Designing a nanobody against Elongin-A

The target, Elongin-A (NPAAA clade), possibly a single domain: MMRRDQIRAHKRPTPTLVDLCVQKVIHNVRYLGNVGSFDQHMLEQILPHCTADQLMHVEKSTKGRDLSPVTDKLWKKFFEKQFGTNSTDEVIKRMKEKRVSFRWMQLFESLMGK

The starting binder, a nanobody: QVQLVESGGGLVQAGGSLRLSCAASGFNLSRADTYWYRQAPGKEREWVAAIFSDDGSTRYADSVKGRFTISRDNAKNTVYLQMNSLKPEDTAVYYCNVEIRLFEDILLPYWGQGTQVTVSA

Predicted complex (target, then binder):
Amino acid sequence: MMRRDQIRAHKRPTPTLVDLCVQKVIHNVRYLGNVGSFDQHMLEQILPHCTADQLMHVEKSTKGRDLSPVTDKLWKKFFEKQFGTNSTDEVIKRMKEKRVSFRWMQLFESLMGK
Amino acid sequence: QVQLVESGGGLVQAGGSLRLSCAASGFNLSRADTYWYRQAPGKEREWVAAIFSDDGSTRYADSVKGRFTISRDNAKNTVYLQMNSLKPEDTAVYYCNVEIRLFEDILLPYWGQGTQVTVSA
Repeated sequence: MMRRDQIRAHKRPTPTLVDLCVQKVIHNVRYLGNVGSFDQHMLEQILPHCTADQLMHVEKSTKGRDLSPVTDKLWKKFFEKQFGTNSTDEVIKRMKEKRVSFRWMQLFESLMGK
Repeated sequence: QVQLVESGGGLVQAGGSLRLSCAASGFNLSRADTYWYRQAPGKEREWVAAIFSDDGSTRYADSVKGRFTISRDNAKNTVYLQMNSLKPEDTAVYYCNVEIRLFEDILLPYWGQGTQVTVSA
């Protein structure tokens, strides 16, 4: 006897093979490296599960593709968590005043440098 | 998260010495200008000493020159203020302050909670 949730699932599209692969990659995100072959939807689903160190590894392992359309907002969140909202707002204000644009990964990396 | 924790304050007799520590976490002190400030009851906060990240140079307020020494230990990510020949007028809460330079004119300031220094006559 099927539950109400199972009945509704039968009337809607089943998850694709891609959806199931995405879930497996998320579960194993610590092994993630080159993601140049992933479409934007997969990147948007997978990359938010990275820590800052994991995402930096993905960025450096992925050659020939700019990930910033997906990752720049994630790096902003990492910057804000590390340095606080006041500092993040000051950086945003100053980039607008100076009419310059820096990637949040570059800002994060420059301040966390060893 | 960026944190600054001062320690080493206490009660000392005039002529004595104390060493204050400012332990930083969440960033490297080698990339920040570090300042000591102090605030006595009923007075405005005043600058005491600075150590600069670019060349390690130091500056001191006239009232403490020759008596206080600021230094940085990058391995421990800690700045120190060695205070010698202490006077009752040195009594204050001492604050660690850093300015992380991100761009030419962008400074990200952070403050510690302070440590009390009391110098008895």

The site is a largely helical stretch of the target from F79 to K114, mixing hydrophobic and charged side chains. The binder meets it with CDR3, CDR1 and its N-terminus. Numbering is sequential along each chain, not an antibody scheme. All structures and effects here are computed, not measured. Each round modifies the parent sequence, the best design so far.

Q: Binder I106 rests against target R94, while binder Y110 lies on target F83 and hydrogen-bonds to its backbone and to S87. Any predicted binding penalty from I to L at position 106 with Y to Q at 110?

A: Yes, a large one. No reliable complex emerges. Glutamine lacks tyrosine's ring and reach, a plausible cause, though leucine may contribute.

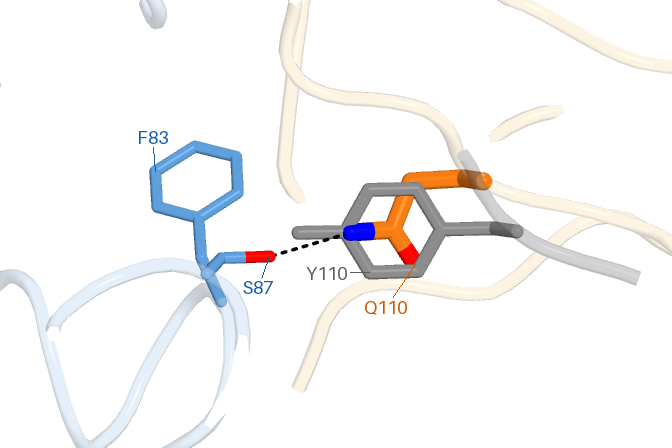
Y to Q at binder position 110 beside target F83 and S87, with the old side chain gray, the new one orange and target residues blue. Each close-up shows one of several predicted models, with close polar atoms joined by dashes; some don't hold up in repeat predictions, and the text doesn't count them.

Q: Binder R31 hydrogen-bonds to the target's S110 backbone. Binder L102 contacts target V91, L107 and L111, binder L108 contacts target S87, and binder Y110 holds target F83 and S87. How is predicted binding affected by R to K at position 31, L to V at 102, L to Q at 108 and Y to V at 110?

A: It becomes far less favourable, with no trustworthy pose. Smaller or more polar side chains probably cover the hydrophobic surface poorly.

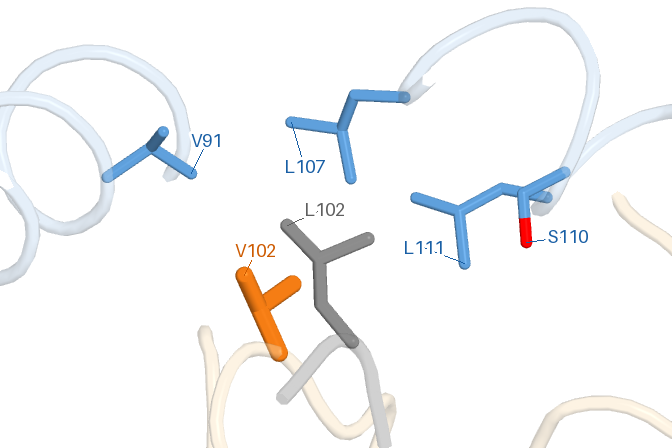
L to V at binder position 102, with target V91, L107 and L111.

Q: In CDR3, F103 leans on target F102 and L107, while the binder's own L107 has no stable partner. With F to P at position 103 and L to R at 107, is the binder predicted to bind more tightly?

A: Yes, more tightly, and this becomes the parent sequence. Binder P103 keeps target F102, and binder E104 now meets target V100 and F102, although contact with target L107 recedes. Binder R107 finds no lasting partner. Proline may stiffen the loop, and arginine may suit an exposed position.

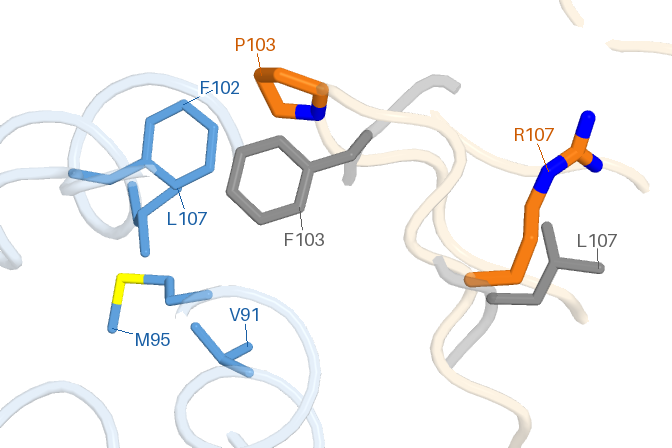
F to P at binder position 103 and L to R at 107, with target V91, M95, F102 and L107.

Q: Binder N28 grazes target L111, M112 and G113, and binder L102 sits on target L111. Would ordering N to P at position 28 and L to P at 102 give me a better predicted binder?

A: Yes, a better one, and both substitutions carry forward. Binder P102 keeps target L111, while P28 makes no persistent contact. Binder F27 gains target F83 and L111, and binder R31 bonds to the L111 backbone, though the CDR3 tip leaves target F102. A better-seated CDR1 may explain the gain.

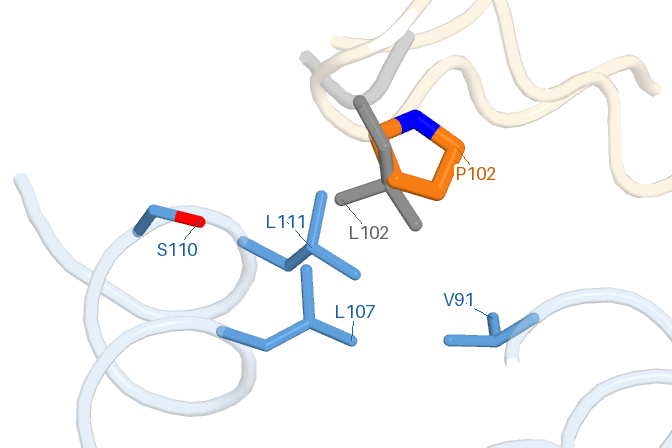
L to P at binder position 102, with target V91, L107 and L111.

Q: Binder F27 covers target F83 and L111, and binder R31 bonds to the target's S110 and L111 backbone. Binder I106 contacts target V91, R94 and M95, and binder R107 brushes target E90. Could F to I at position 27, R to F at 31, I to E at 106 and R to H at 107 cost some grip?

A: Yes, the predicted grip loosens sharply, and no convincing pose remains. Phenylalanine cannot donate arginine's hydrogen bonds, and glutamate brings charge to a partly oily patch. Either could matter.

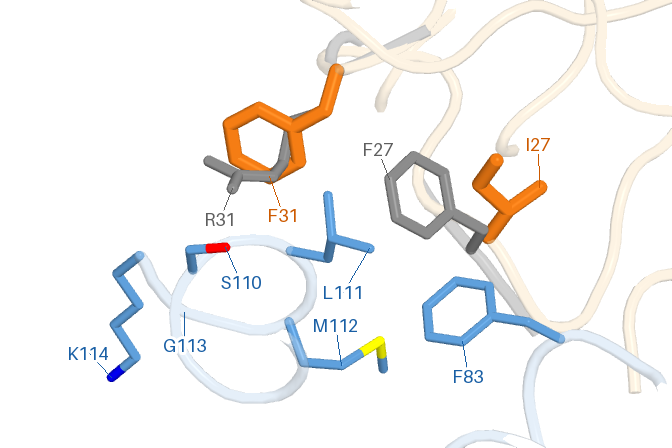
R to F at binder position 31 and F to I at 27, laid onto the parent's pose near target F83, S110 and L111.

Q: Binder D33 has no regular partner, and binder E104 touches target M95 and V100. Say we engineered D to N at position 33 and E to G at 104. Gain, loss, or no real change in predicted binding?

A: No real change, so the parent sequence stays. Binder N33 remains unengaged and G104 only skims target R94 and F102. Binder P103 gains target S110, and binder D105 a backbone hydrogen bond to target R94, perhaps offsetting the lost side chain.

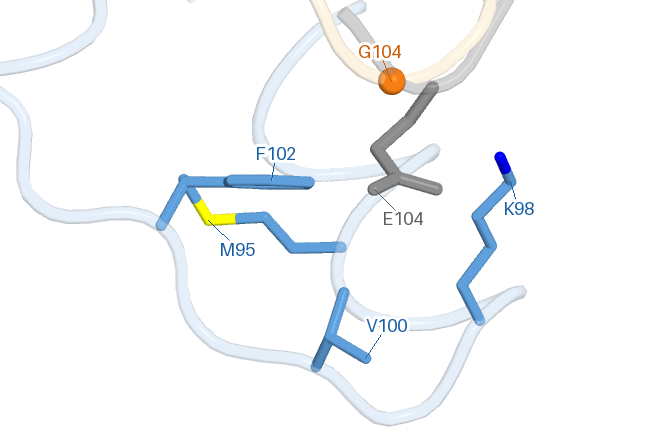
E to G at binder position 104, with target M95, K98, V100 and F102.

Q: Binder F52 in CDR2 makes no consistent contact, and binder R101 just brushes target L111. Any predicted penalty from F to Y at position 52 with R to V at 101?

A: Yes, a penalty, so neither is kept. Both positions remain peripheral, and binder P103 even gains target L107. The contacts do not explain the loss.

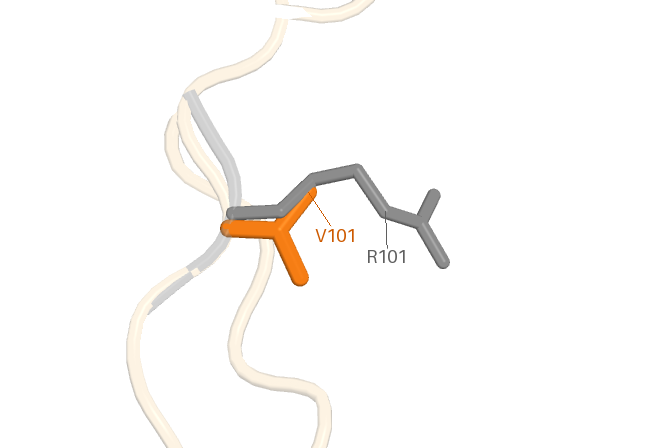
R to V at binder position 101, with no target residue close enough to draw.

Q: Binder P103 lightly touches target L107 and S110, and binder Y110 bonds to target F83 and S87. How is the computed favourability of binding affected by P to M at position 103 and Y to F at 110?

A: It falls steeply. Binder M103 reaches target F102 and L107, but binder E104 loses target V100 and binder L108 loses target V91. Binder F110 still lies on target F83, without either hydrogen bond. The missing hydroxyl is a likely culprit, though it is not tested alone.

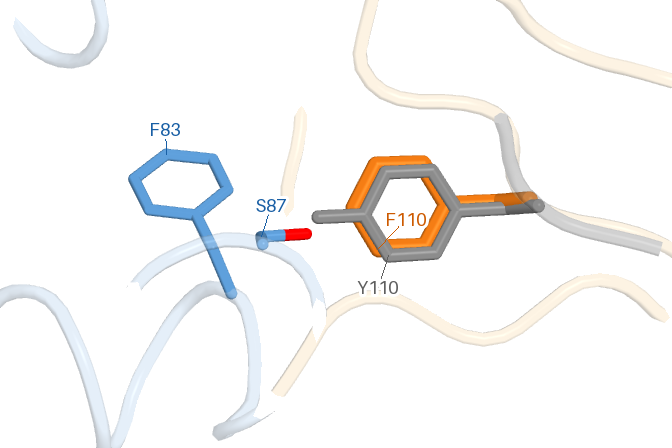
Y to F at binder position 110, with target F83 and S87.

Q: Binder D105 forms a salt bridge with target R94, and binder L108 contacts target S87, E90 and V91. Binder R31 and Y110 bond to target backbone. With R to Q at position 31, D to E at 105, L to R at 108 and Y to W at 110, is binding predicted to tighten?

A: No, it is far weaker, with no dependable pose. Glutamate keeps the charge, so the likelier problems are lost hydrogen bonds and arginine crowding a leucine's place.

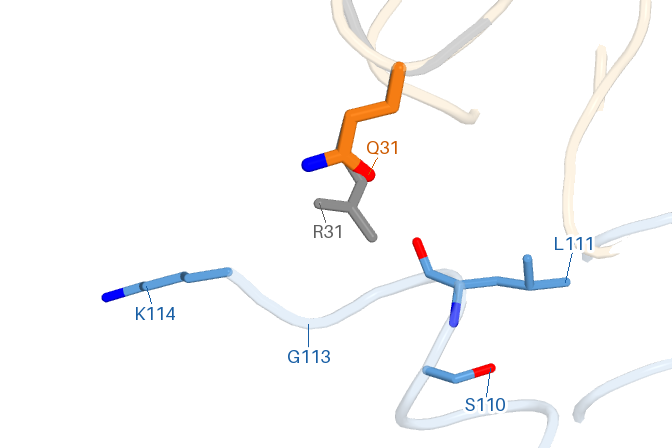
R to Q at binder position 31, laid onto the parent's pose near target S110, L111 and G113.

Q: Binder I106 and L108 together cover target S87, E90, V91, R94 and M95. Would ordering I to S at position 106 and L to Q at 108 give me a better predicted binder?

A: No, a much worse one, which cannot be placed reliably. Polar side chains probably make a poor cover for target V91 and the hydrocarbon parts of its neighbours.

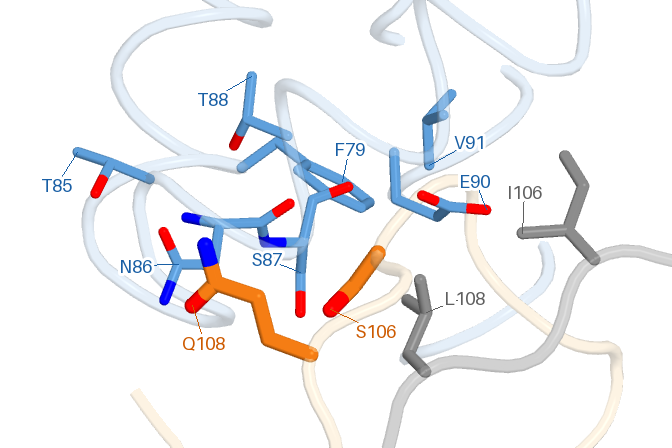
I to S at binder position 106 and L to Q at 108, laid onto the parent's pose near target S87, E90 and V91.

Q: Binder R101 grazes target L111, and binder E104 rests on target M95 and V100. Could R to F at position 101 and E to Q at 104 cost some grip?

A: Yes, the modelled grip loosens greatly. Binder F101 is just as marginal, and Q104 touches target V100 and F102. These modest shifts leave so large a loss unexplained.

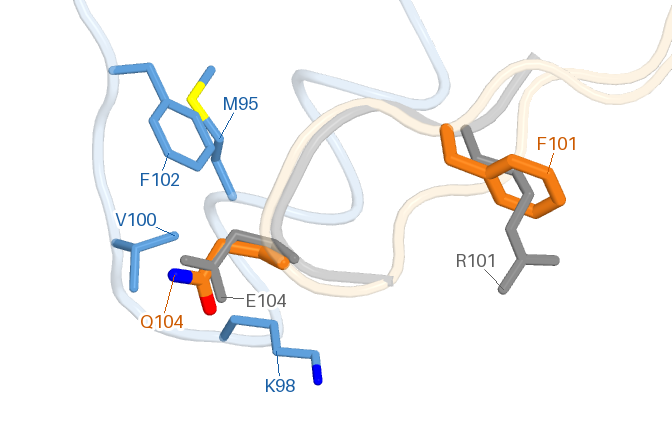
E to Q at binder position 104 and R to F at 101, with target M95, V100 and F102.

Q: Binder I100 nestles against target F83 and L111, and binder R107 brushes target E90. Say we engineered I to R at position 100 and R to L at 107. What happens to predicted binding?

A: A large loss, with no credible complex. The starting design tolerates leucine at 107, so suspicion falls on placing a charge between two hydrophobic target residues.

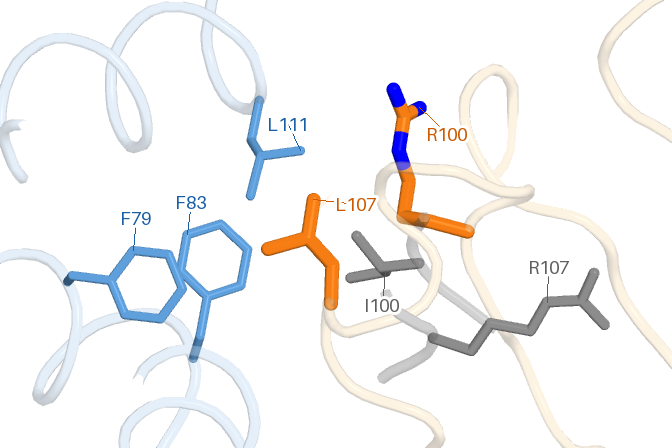
R to L at binder position 107 and I to R at 100, laid onto the parent's pose near target F79, F83 and L111.

Q: Binder I100 contacts target F83 and L111, binder R101 and P102 touch target L111, and binder E104 meets target M95 and V100. Any predicted penalty from I to L at position 100, R to V at 101, P to L at 102 and E to G at 104?

A: None; it's a bonus, and all four enter the parent sequence. Binder L100 keeps the same partners and V101 stays peripheral. The restored L102 reaches target F79, L107 and L111, binder P103 settles on target F102, L107 and S110, and the binder's G104 backbone bonds to target K98. Fuller CDR3 packing seems to outweigh binder F27 easing away from the target, but no single substitution can claim the credit.

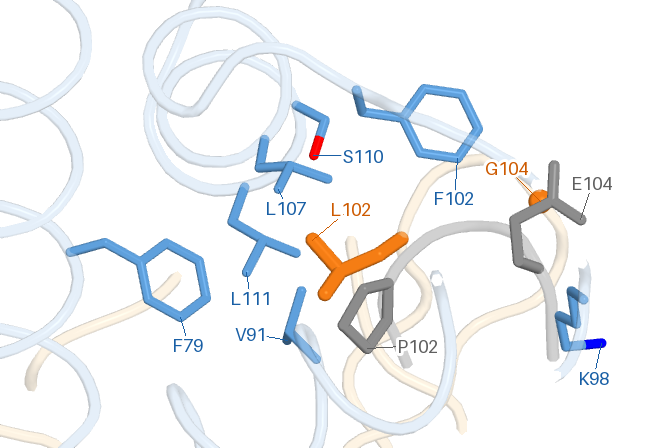
P to L at binder position 102 and E to G at 104, with target F79, K98, L107 and L111.

Q: Binder F27 now only skims target F83 and M112, while binder L102 sits among target F79, L107 and L111. How is predicted binding affected by F to Q at position 27 and L to R at 102?

A: It becomes much less favourable, and no firm pose is found. Burying arginine in that hydrophobic cluster is probably costly.

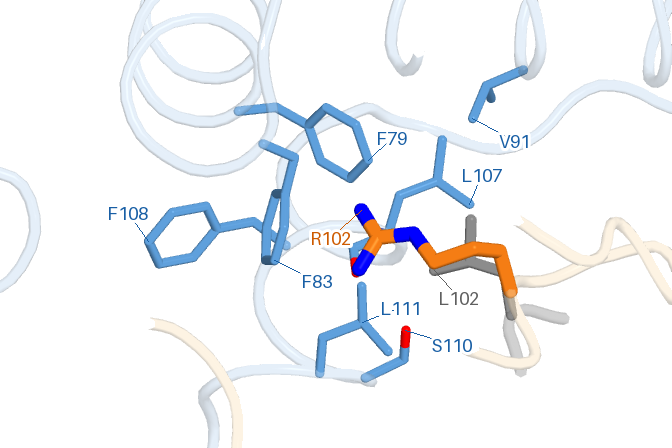
L to R at binder position 102, laid onto the parent's pose near target F79, L107 and L111.

Q: Binder P103 contacts target F102, L107 and S110, and binder Y110 bonds to target F83 and S87. With P to G at position 103 and Y to M at 110, is binding predicted to tighten?

A: No, it is far weaker. Both new residues make only glancing contact, and tyrosine's hydrogen bonds vanish. Binder L102 trades target F79 for V91, and binder G104 loses target K98, suggesting that the loop shifts.

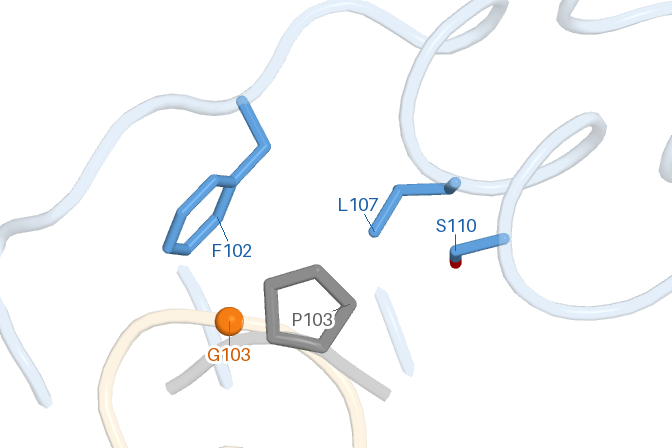
P to G at binder position 103, with target F102, L107 and S110.

Q: The binder's G26 backbone bonds to target Q82, and binder P103 lies against target F102, L107 and S110. Would ordering G to D at position 26 and P to G at 103 give me a better predicted binder?

A: No, a far worse one, with an uncertain pose. Glycine at 103 removes packing and may loosen the loop, while aspartate may strain a turn suited to glycine.

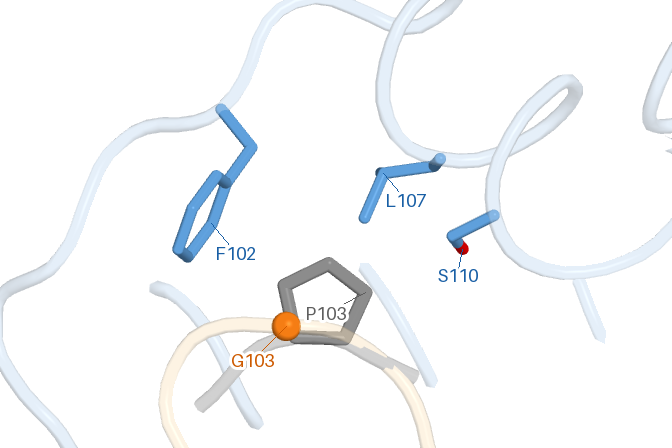
P to G at binder position 103, beside target F102, L107 and S110.

Q: Binder L102 contacts target F79, L107 and L111, and binder Y110 bonds to target F83 and S87. Could L to I at position 102 and Y to H at 110 cost some grip?

A: Yes, the predicted grip loosens markedly. Binder I102 swaps target F79 for V91, and binder I106 loses target V91 and F102. Binder H110 keeps target S87 but not the F83 backbone bond, perhaps because histidine is shorter.

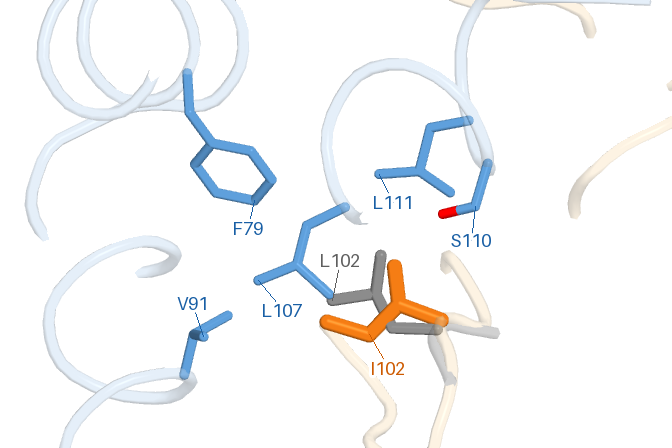
L to I at binder position 102, with target F79, V91, L107 and L111.

The best design overall comes from the thirteenth round: QVQLVESGGGLVQAGGSLRLSCAASGFPLSRADTYWYRQAPGKEREWVAAIFSDDGSTRYADSVKGRFTISRDNAKNTVYLQMNSLKPEDTAVYYCNVELVLPGDIRLPYWGQGTQVTVSA

It has a confidently modelled interface and is predicted to bind far better than the start. It carries N to P at position 28, I to L at 100, R to V at 101, F to P at 103, E to G at 104 and L to R at 107.

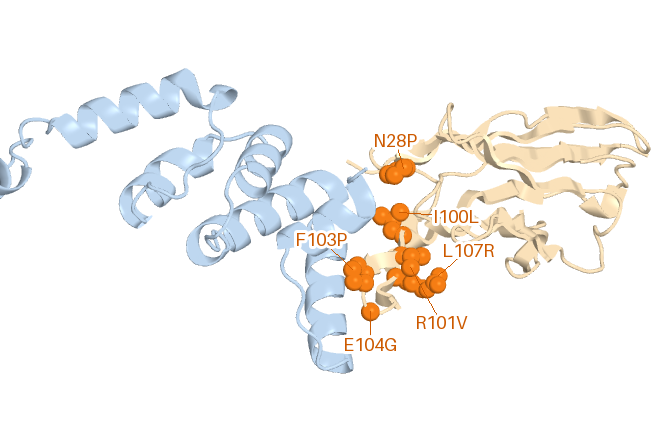
The final complex, with the target pale blue, the binder pale orange and side chains that differ from the start as orange spheres.

The predictions favour a hydrophobic CDR3 over target F79, F83, V91, F102, L107 and L111. On the binder, that means leucine or isoleucine at 100, leucine at 102 (proline also serves), proline at 103, isoleucine at 106 and leucine at 108. Around this core, they favour hydrogen bonds from binder Y110 to target S87 and the F83 backbone, from binder R31 to target backbone near S110, and from the binder's backbone at G26 and G104 to target Q82 and K98 respectively.

They disfavour charged or polar side chains at binder positions 100, 102, 106 and 108, glycine at 103, and every replacement tried for R31 or Y110. Because substitutions always come in groups, each single-position preference remains an inference.